Mutations in a nanobody modelled against a bacterial pyrophosphokinase

The surface covered by the nanobody lay mainly in the C-terminal part of 2-amino-4-hydroxy-6-hydroxymethyldihydropteridine pyrophosphokinase, a bacterial enzyme of folate synthesis. It ran from a strand, across a proline-containing loop, to neighbouring helices, and mixed hydrophobic with charged side chains. All structures and binding outcomes described here came from computation, and none from experiment.

Target sequence: MWTRCIIALGSNLGDKRTNLNYALDRLEETSHIRVETRSSYRETDPVGYVDQPRFLNAAALLSTRLSPVDLLGAMQKIEADMGRQRTVIWGPRTIDLDLLFYGDSVVNTLELVLPHPGIQERLFVLDPLVEIASEWIHPVYKKSVYELRQELIAWIIRHHGNRSADYADYRRL

Starting nanobody: QVQLVETGGGLVQPGGSLRLSCTASGFTLGDYDVTWYRQAPGKQRELVAVIGMFGSFTNYTDSVRGRFTISRDNTKNMVYLQMNSLKPEDTAVYYCNVYKGHSWGQGTQVTVSS

Predicted complex (target, then binder):
């Protein structure tokens, strides 16, 4: 059975665009995974927040026959291989892959929380999601990712509307 | 040095309540999604509850839903677990962590016994 799922991708080291492209190519090459759609790639600098690493971020819509845990395992293998392939003594990992949705599944285990707990609180996640899957319904809150994004923007304006960084950049997933 | 500190455990009778607290040193906890876990003797560690960094997302394992409430106060760098209607099966060491975090604190013991 093929299930539609959505992942987030991020890179904050090296040639970030090449790293995102390579990770998506590796996913396409994996049995029982199809990359259906990818978002544009987005980089954001926090104004006045100079100590935070910059990320290049994207989202991708996949189809898979893998279980959520097996898909997570395949993604983790790609992360590990990309770190091992670079063999940089001082280098952190060059790619982060995060499972955001797996169909309408709700999972709360030690290994995996689905939907990902960070989705509705991070514009760098919601922006690419709206680009590729705006009508996708969050199974816990029964709201589309578009609606979740609009709610986050409204919340940011109400609580941070007097500063140029009103949509604070929360780069950690 | 990154460190998580859990407090608030203790011995309580069935039906009782406890509030656990989680704080961090070496980083700002408010920048992370935070989870509570527990581990009973001879059992694997299991997720209890999760909260998003702004607190707009929460979820729970089924066995505690309706009895436990996860919350946070980012101005105090704290995450809490309010545990009501405690049962003997809730007896465990409770740990907090950032979601997908690799560093564990000592945990706090909760014992529910008459």
């Amino acid at each position: 059975m093929w299930t539609r799922c959505i992942i987030a991708l991020g890179s904050n080291l090296g040639d970030k665009r090449t790293n995102l492209n390579y990770a998506l190519d590796r996913l396409e090459e994996t049995s029982h995974i199809r990359v259906e759609t990818r978002s544009s790639y987005r980089e954001t600098d926090p104004v006045g927040y100079v100590d935070q690493p910059r990320f290049l971020n994207a989202a991708a819509l996949l189809s898979t026959r893998l279980s959520p845990v097996d898909l997570l395992g395949a993604m983790q293998k790609i992360e590990a291989d990309m770190g091992r392939q670079r063999t940089v003594i001082w280098g952190p990992r060059t790619i982060d892959l995060d499972l955001l949705f797996y169909g309408d599944s709700v999972v709360n285990t030690l290994e995996l929380v689905l939907p990902h707990p960070g989705i509705q609180e991070r514009l760098f996640v919601l922006d690419p999601l709206v680009e590729i899957a705006s009508e996708w319904i969050h199974p816990v809150y029964k709201k589309s990712v578009y609606e979740l994004r609009q709610e986050l923007i409204a919340w940011i304006i109400r609580h941070h509307g007097n500063r140029s960084a009103d949509y604070a950049d929360y780069r950690r997933l | 040095q990154v460190q998580l500190v859990e407090t608030g455990g203790g011995l309580v009778q069935p039906g009782g309540s406890l509030r656990l607290s989680c704080t961090a040193s070496g980083f700002t906890l408010g920048d992370y999604d935070v989870t509570w876990y527990r581990q009973a003797p001879g059992k694997q560690r299991e997720l209890v509850a999760v909260i998003g960094m702004f607190g707009s997302f929460t979820n729970y394992t089924d066995s505690v839903r309706g009895r436990f409430t996860i919350s946070r106060d980012n101005t105090k760098n704290m995450v809490y677990l309010q545990m009501n209607s405690l049962k003997p099966e809730d007896t465990a060491v409770y740990y907090c962590n950032v979601y997908k975090g690799h560093s564990w604190g000592q945990g706090t013991q909760v014992t529910v016994s008459s």

Residues were numbered sequentially along each chain, without an antibody numbering scheme. Every mutation was in the nanobody, and each candidate was made from and compared with the parent sequence, the best design up to that point.

(1) D33F replaced a CDR1 aspartate that lay against target P117 and formed a salt bridge with R122, close to the like-charged E121. The candidate ranked far lower and could not be placed confidently on the target. Relief of the repulsion from E121 apparently did not make up for losing the salt bridge.

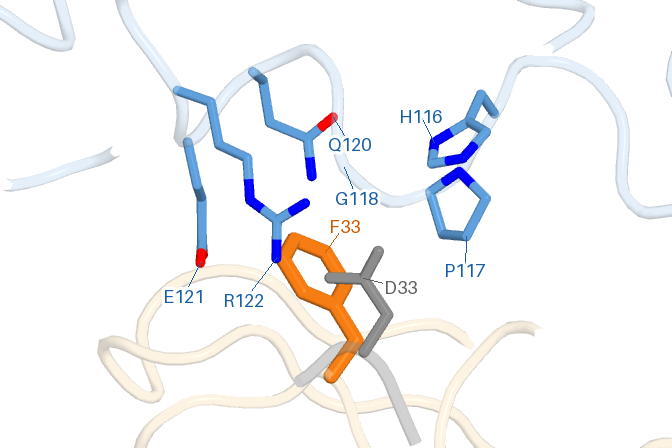
D33F near target P117, E121 and R122, with the old side chain gray, the new one orange and target residues blue. These views use one predicted model apiece and draw its polar contacts as dashes; the discussion ignores those that don't recur across predictions.

(2) D33V put a small, branched hydrophobe at the same site beside target P117 and R122. It was far inferior by the score, with no reliable binding geometry. Since valine is close to aspartate in size, the missing carboxylate seemed a likelier cause than bulk.

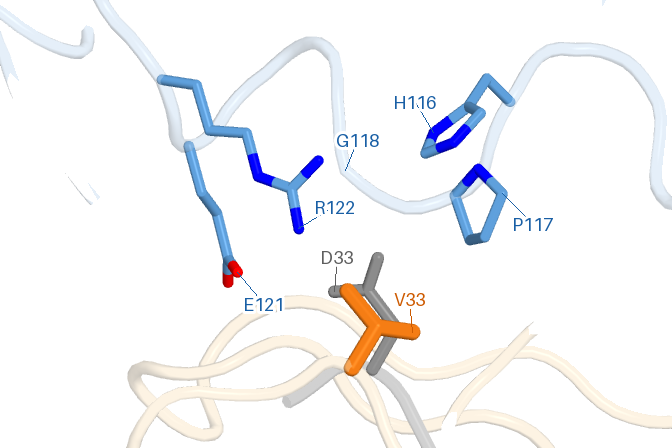
D33V beside target P117, G118 and R122.

(3) F54G removed a CDR2 ring that rested on target E121, W155 and Y170. The modelled interaction became much weaker. Glycine kept the backbone hydrogen bond to E121 but lost all the packing, suggesting that the ring's cover of this largely aromatic patch mattered.

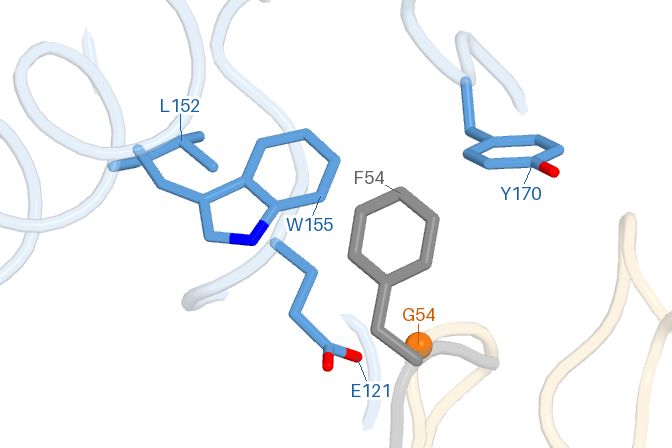
F54G with target E121, W155 and Y170.

(4) F57P altered the CDR2 phenylalanine that lay among target P117, Q120, H138 and Y141. The change was computed to be highly unfavorable, and the arrangement of the complex became uncertain. Proline probably could not fill the ring's space, and may also have distorted the backbone.

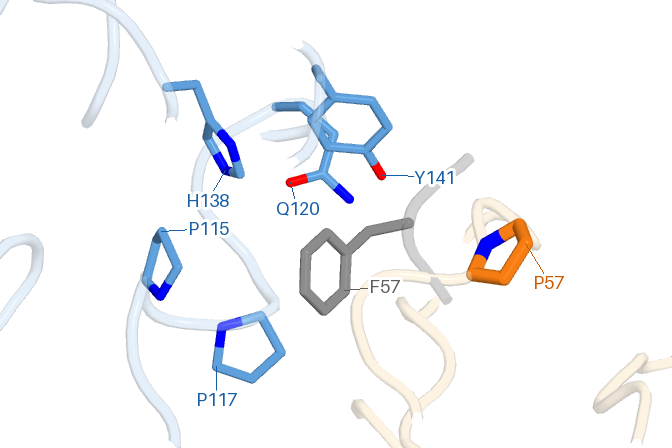
F57P among target P117, Q120, H138 and Y141.

(5) D33Y exchanged the salt-bridge partner of target R122 for an aromatic residue with a hydroxyl. The candidate ranked far below the parent sequence, and no dependable complex emerged. A neutral hydrogen-bonding group on a long ring was apparently no substitute for a compact negative charge.

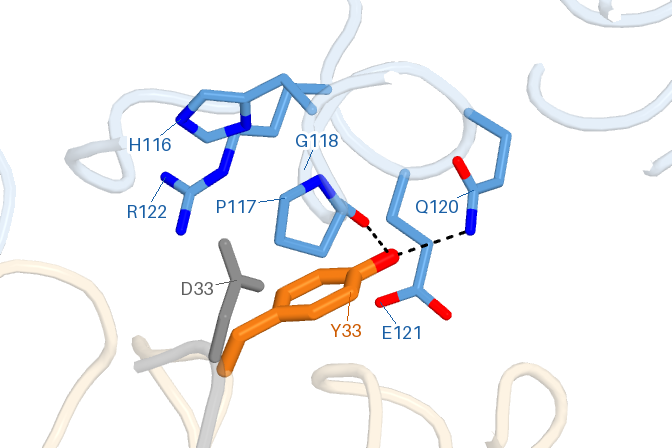
D33Y near target P117, E121 and R122.

(6) F54W enlarged the ring that contacted target E121, W155 and Y170. The modelled interaction was essentially unchanged, and phenylalanine was retained. Tryptophan kept the E121 and W155 contacts and reached L152 instead of Y170. Nanobody M53 also left Y170, while D31 gained a salt bridge to target R171. Either aromatic residue seemed able to cover the patch.

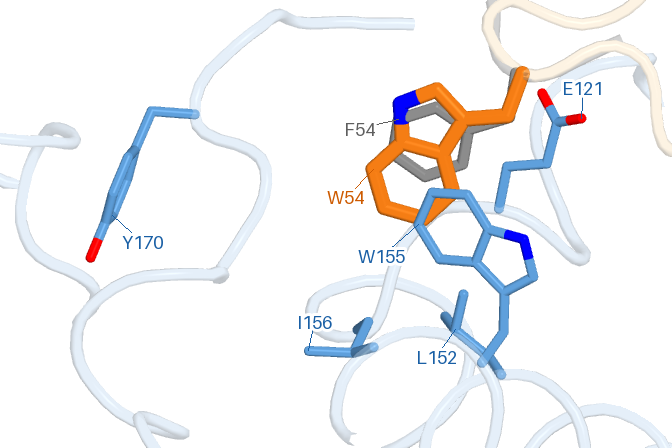
F54W with target E121, L152, W155 and Y170.

(7) D33P introduced proline where aspartate had met target P117 and R122. The result was far inferior by the score, and the nanobody's position was poorly defined. Like the other replacements here, proline removed the charge, which pointed to the pairing with R122 as the common loss.

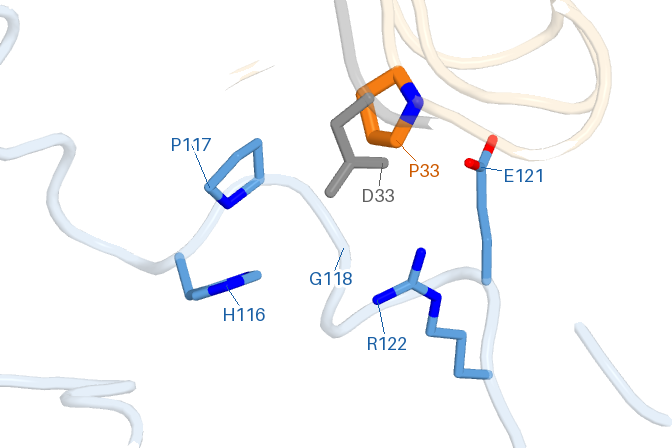
D33P next to target P117, G118 and R122.

(8) Y99A truncated a CDR3 tyrosine that hydrogen-bonded to the backbone of target V113 and lay against V113, H116 and P117. The modelled interaction weakened greatly, leaving no trustworthy complex. A methyl group could presumably supply neither the ring's surface nor its polar tip.

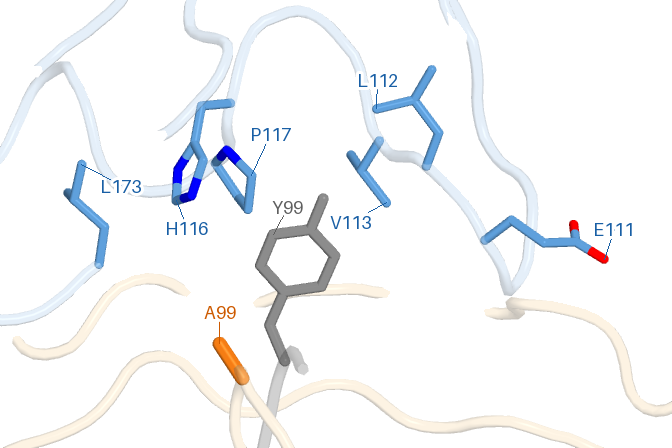
Y99A facing target V113, H116 and P117.

(9) D31T replaced a CDR1 aspartate that contacted target R172 and formed a salt bridge with it. The candidate ranked higher and became the parent sequence. Threonine only grazed target R122, so its contacts did not explain the gain. The bridge to R172, near the target's C terminus, appeared dispensable.

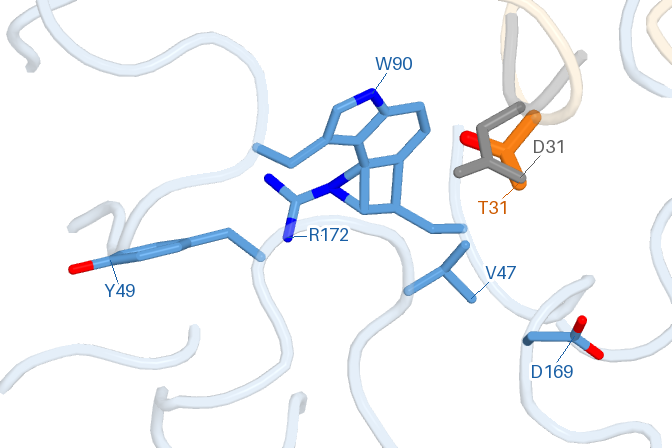
D31T with target W90, D169 and R172.

(10) Y99R substituted a long, cationic side chain for the tyrosine lying on target V113, H116 and P117. This was computed to be strongly unfavorable, and no convincing binding mode was found. Arginine can donate hydrogen bonds, but its flexibility and charge probably suited a site fitted to a flat ring poorly.

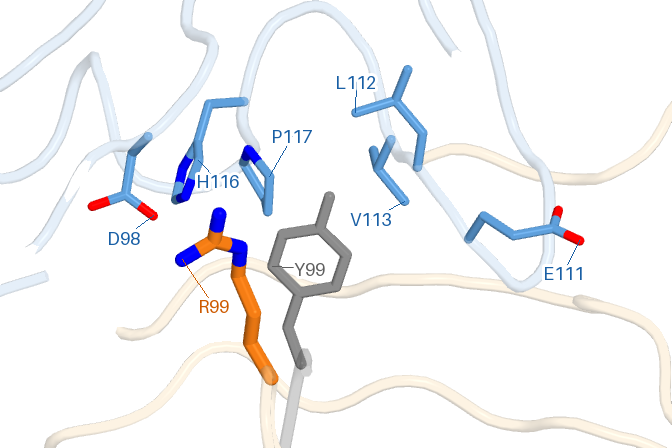
Y99R laid onto the earlier design's pose, near target V113, H116 and P117.

(11) Y99W placed a larger ring where tyrosine had bonded to the target V113 backbone. The candidate ranked much lower, and its placement was unreliable. Aromatic character alone seemed insufficient, perhaps because the indole is wider and carries its donor in a different place.

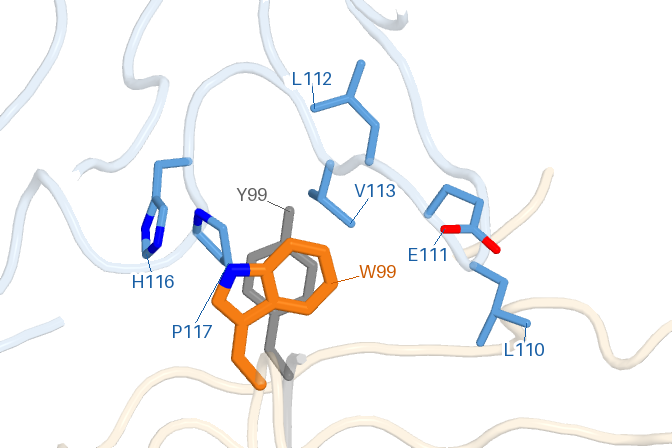
Y99W beside target V113, H116 and P117.

(12) F57W widened the ring held between target P117, Q120, H138 and Y141. The modelled interaction grew far weaker, and the complex could not be predicted with confidence. Together with the proline result, this suggested a site shaped for a single six-membered aromatic ring.

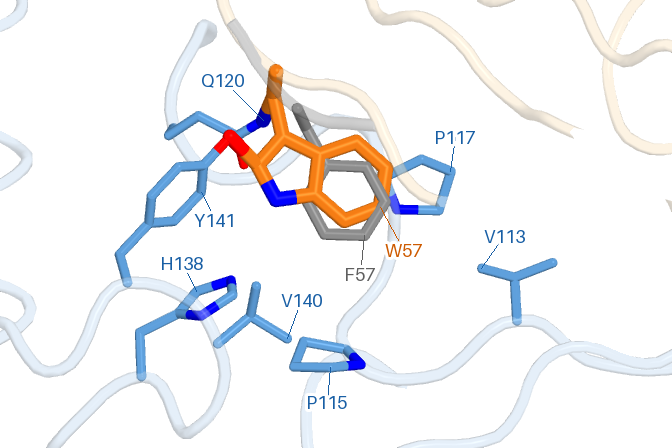
F57W among target P117, Q120, H138 and Y141.

(13) G52K added a long side chain to a CDR2 glycine that made only slight contact with target P117 and E121. It was markedly inferior by the score and yielded no credible complex. Although E121 offered an opposite charge, there may have been no room for lysine, or the loop may have needed glycine's backbone freedom.

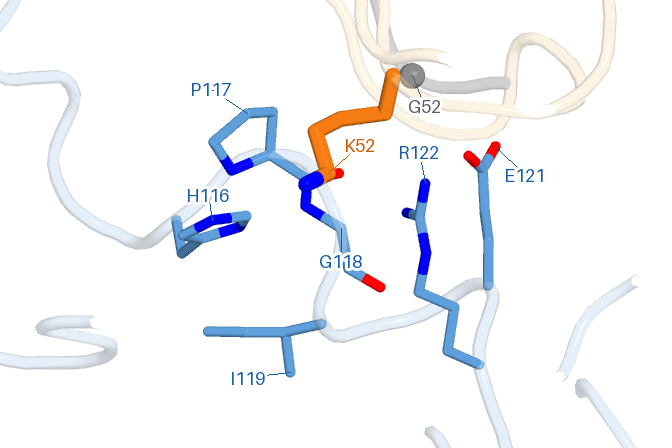
G52K laid onto the earlier design's pose, near target P117, E121 and R122.

(14) Y32G removed a CDR1 tyrosine that, in the current parent sequence, lay against target W90 and hydrogen-bonded to it. The mutation was computed to be very unfavorable. Glycine merely brushed target R122. Lost aromatic contact was one plausible cause, and a looser backbone next to nanobody D33 was another.

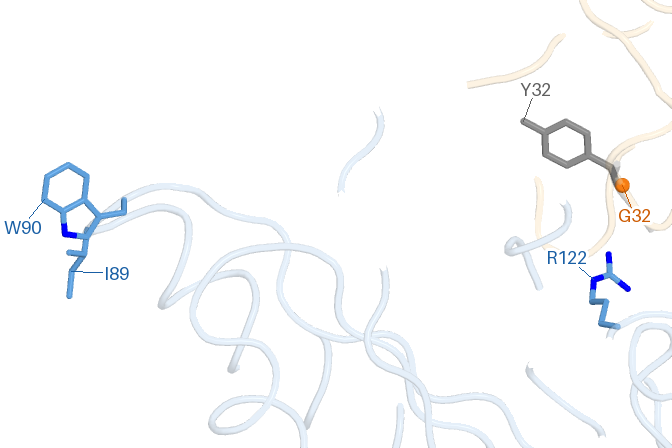
Y32G with target I89, W90 and R122.

(15) Y99F deleted only the hydroxyl of the tyrosine bonded to the target V113 backbone. The candidate ranked far lower. The ring still lay on V113, H116 and P117, but the hydrogen bond was gone. This comparison isolated the hydroxyl and, with the other substitutions here, implied that the site needed a donor held just where tyrosine held it.

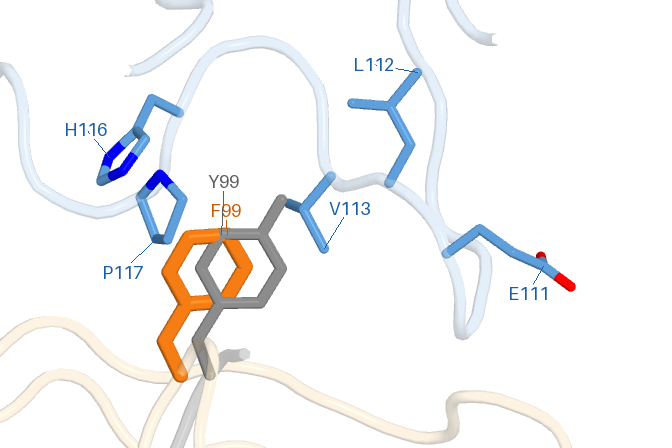
Y99F against target V113, H116 and P117.

(16) F57Y added a hydroxyl to the ring contacting target P117, Q120, H138 and Y141. The modelled interaction became stronger, and the mutation was carried forward with D31T. Tyrosine preserved those contacts and also reached V140, without a new hydrogen bond. Unlike proline or tryptophan, it probably extended the fit while keeping the ring shape.

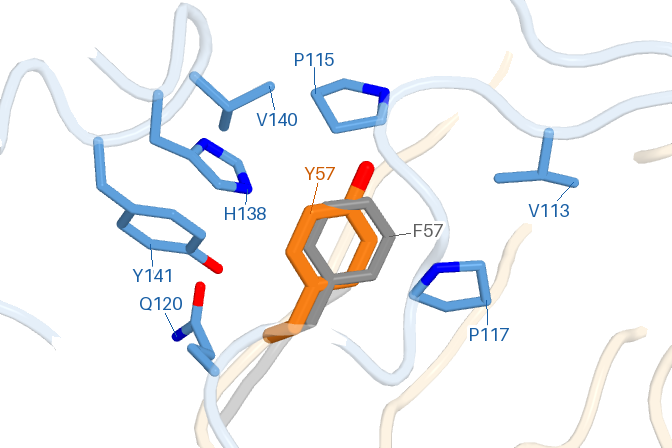
F57Y among target P117, H138, V140 and Y141.

(17) S56G removed a CDR2 side chain that hydrogen-bonded to target Q120 and E121 and rested on E121. The candidate was inferior by the score. Backbone bonds to Q120, E121 and Y141 survived, but the side-chain contacts vanished. Nanobody Y57 also lost contact with Q120, T58 lost its bond to Y141, and CDR1 contacts shifted. A side chain here probably helped to seat the loop.

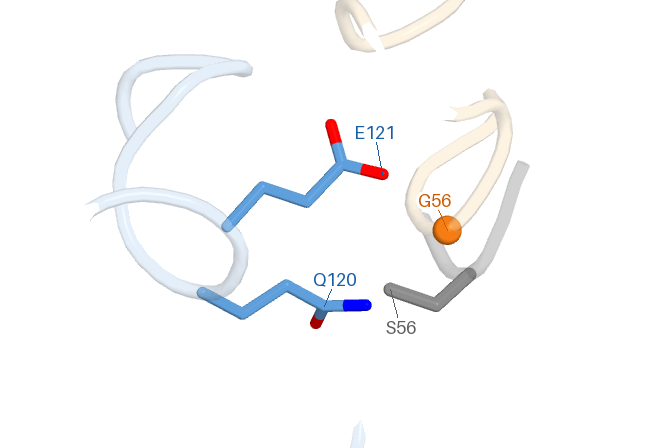
S56G beside target Q120 and E121.

(18) S56R exchanged the same serine, bonded to target Q120 and E121, for arginine. The change was computed to be favorable and was retained. Arginine hydrogen-bonded to the Q120 backbone, kept its own backbone bonds to E121 and Y141, and lay along E121, L152 and W155. Elsewhere, nanobody T31, D33 and Y57 gained hydrogen bonds to target R122, G118 and E121, respectively, and D33 no longer sat close to E121. Nanobody M53 lost its bond to E121, and T31 its contact with R171. No salt bridge to E121 appeared, so longer reach and a reseated interface seemed the likelier explanations.

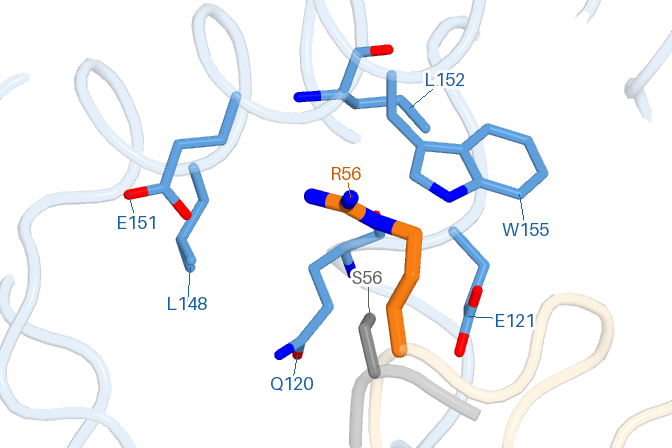
S56R with target Q120, E121, L152 and W155.

The best design overall was D31T+S56R+F57Y, which ranked far higher than the starting nanobody and had a confidently predicted interface.

Final nanobody: QVQLVETGGGLVQPGGSLRLSCTASGFTLGTYDVTWYRQAPGKQRELVAVIGMFGRYTNYTDSVRGRFTISRDNTKNMVYLQMNSLKPEDTAVYYCNVYKGHSWGQGTQVTVSS

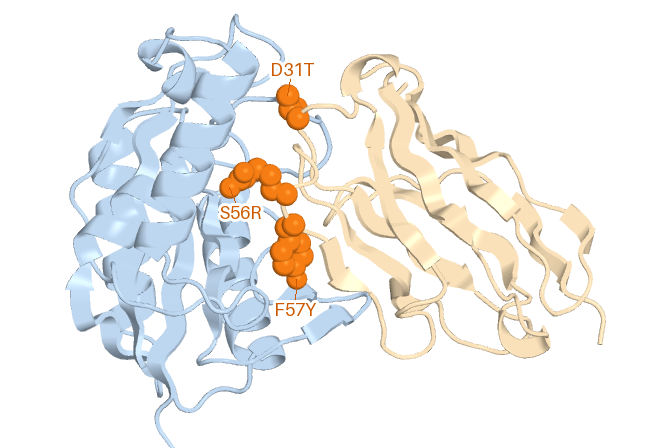
The whole final complex, with the target pale blue, the nanobody pale orange and the side chains that differ from the start as orange spheres.

The predictions favored a binder centred on the target segment from V113 to R122. Nanobody position 33 needed aspartate opposite R122, and position 99 needed tyrosine, with its hydroxyl on the V113 backbone and its ring on H116 and P117. In CDR2, the models preferred phenylalanine or tryptophan at 54 against target W155, arginine at 56 reaching L152 and W155, and tyrosine at 57 between P117 and Y141, while the loop's backbone bonded to E121 and Y141. Threonine was preferred to aspartate at 31. Framework contacts with target N108 to L110, and the salt bridge from nanobody K100 to target D98, persisted but were not tested.

The predictions argued against uncharged replacements at 33, departures from tyrosine at 99, proline or tryptophan at 57, lysine in place of G52, and glycine at 32, 54 or 56. The modelled gains came from keeping the central polar contacts while adjusting the side chains around them.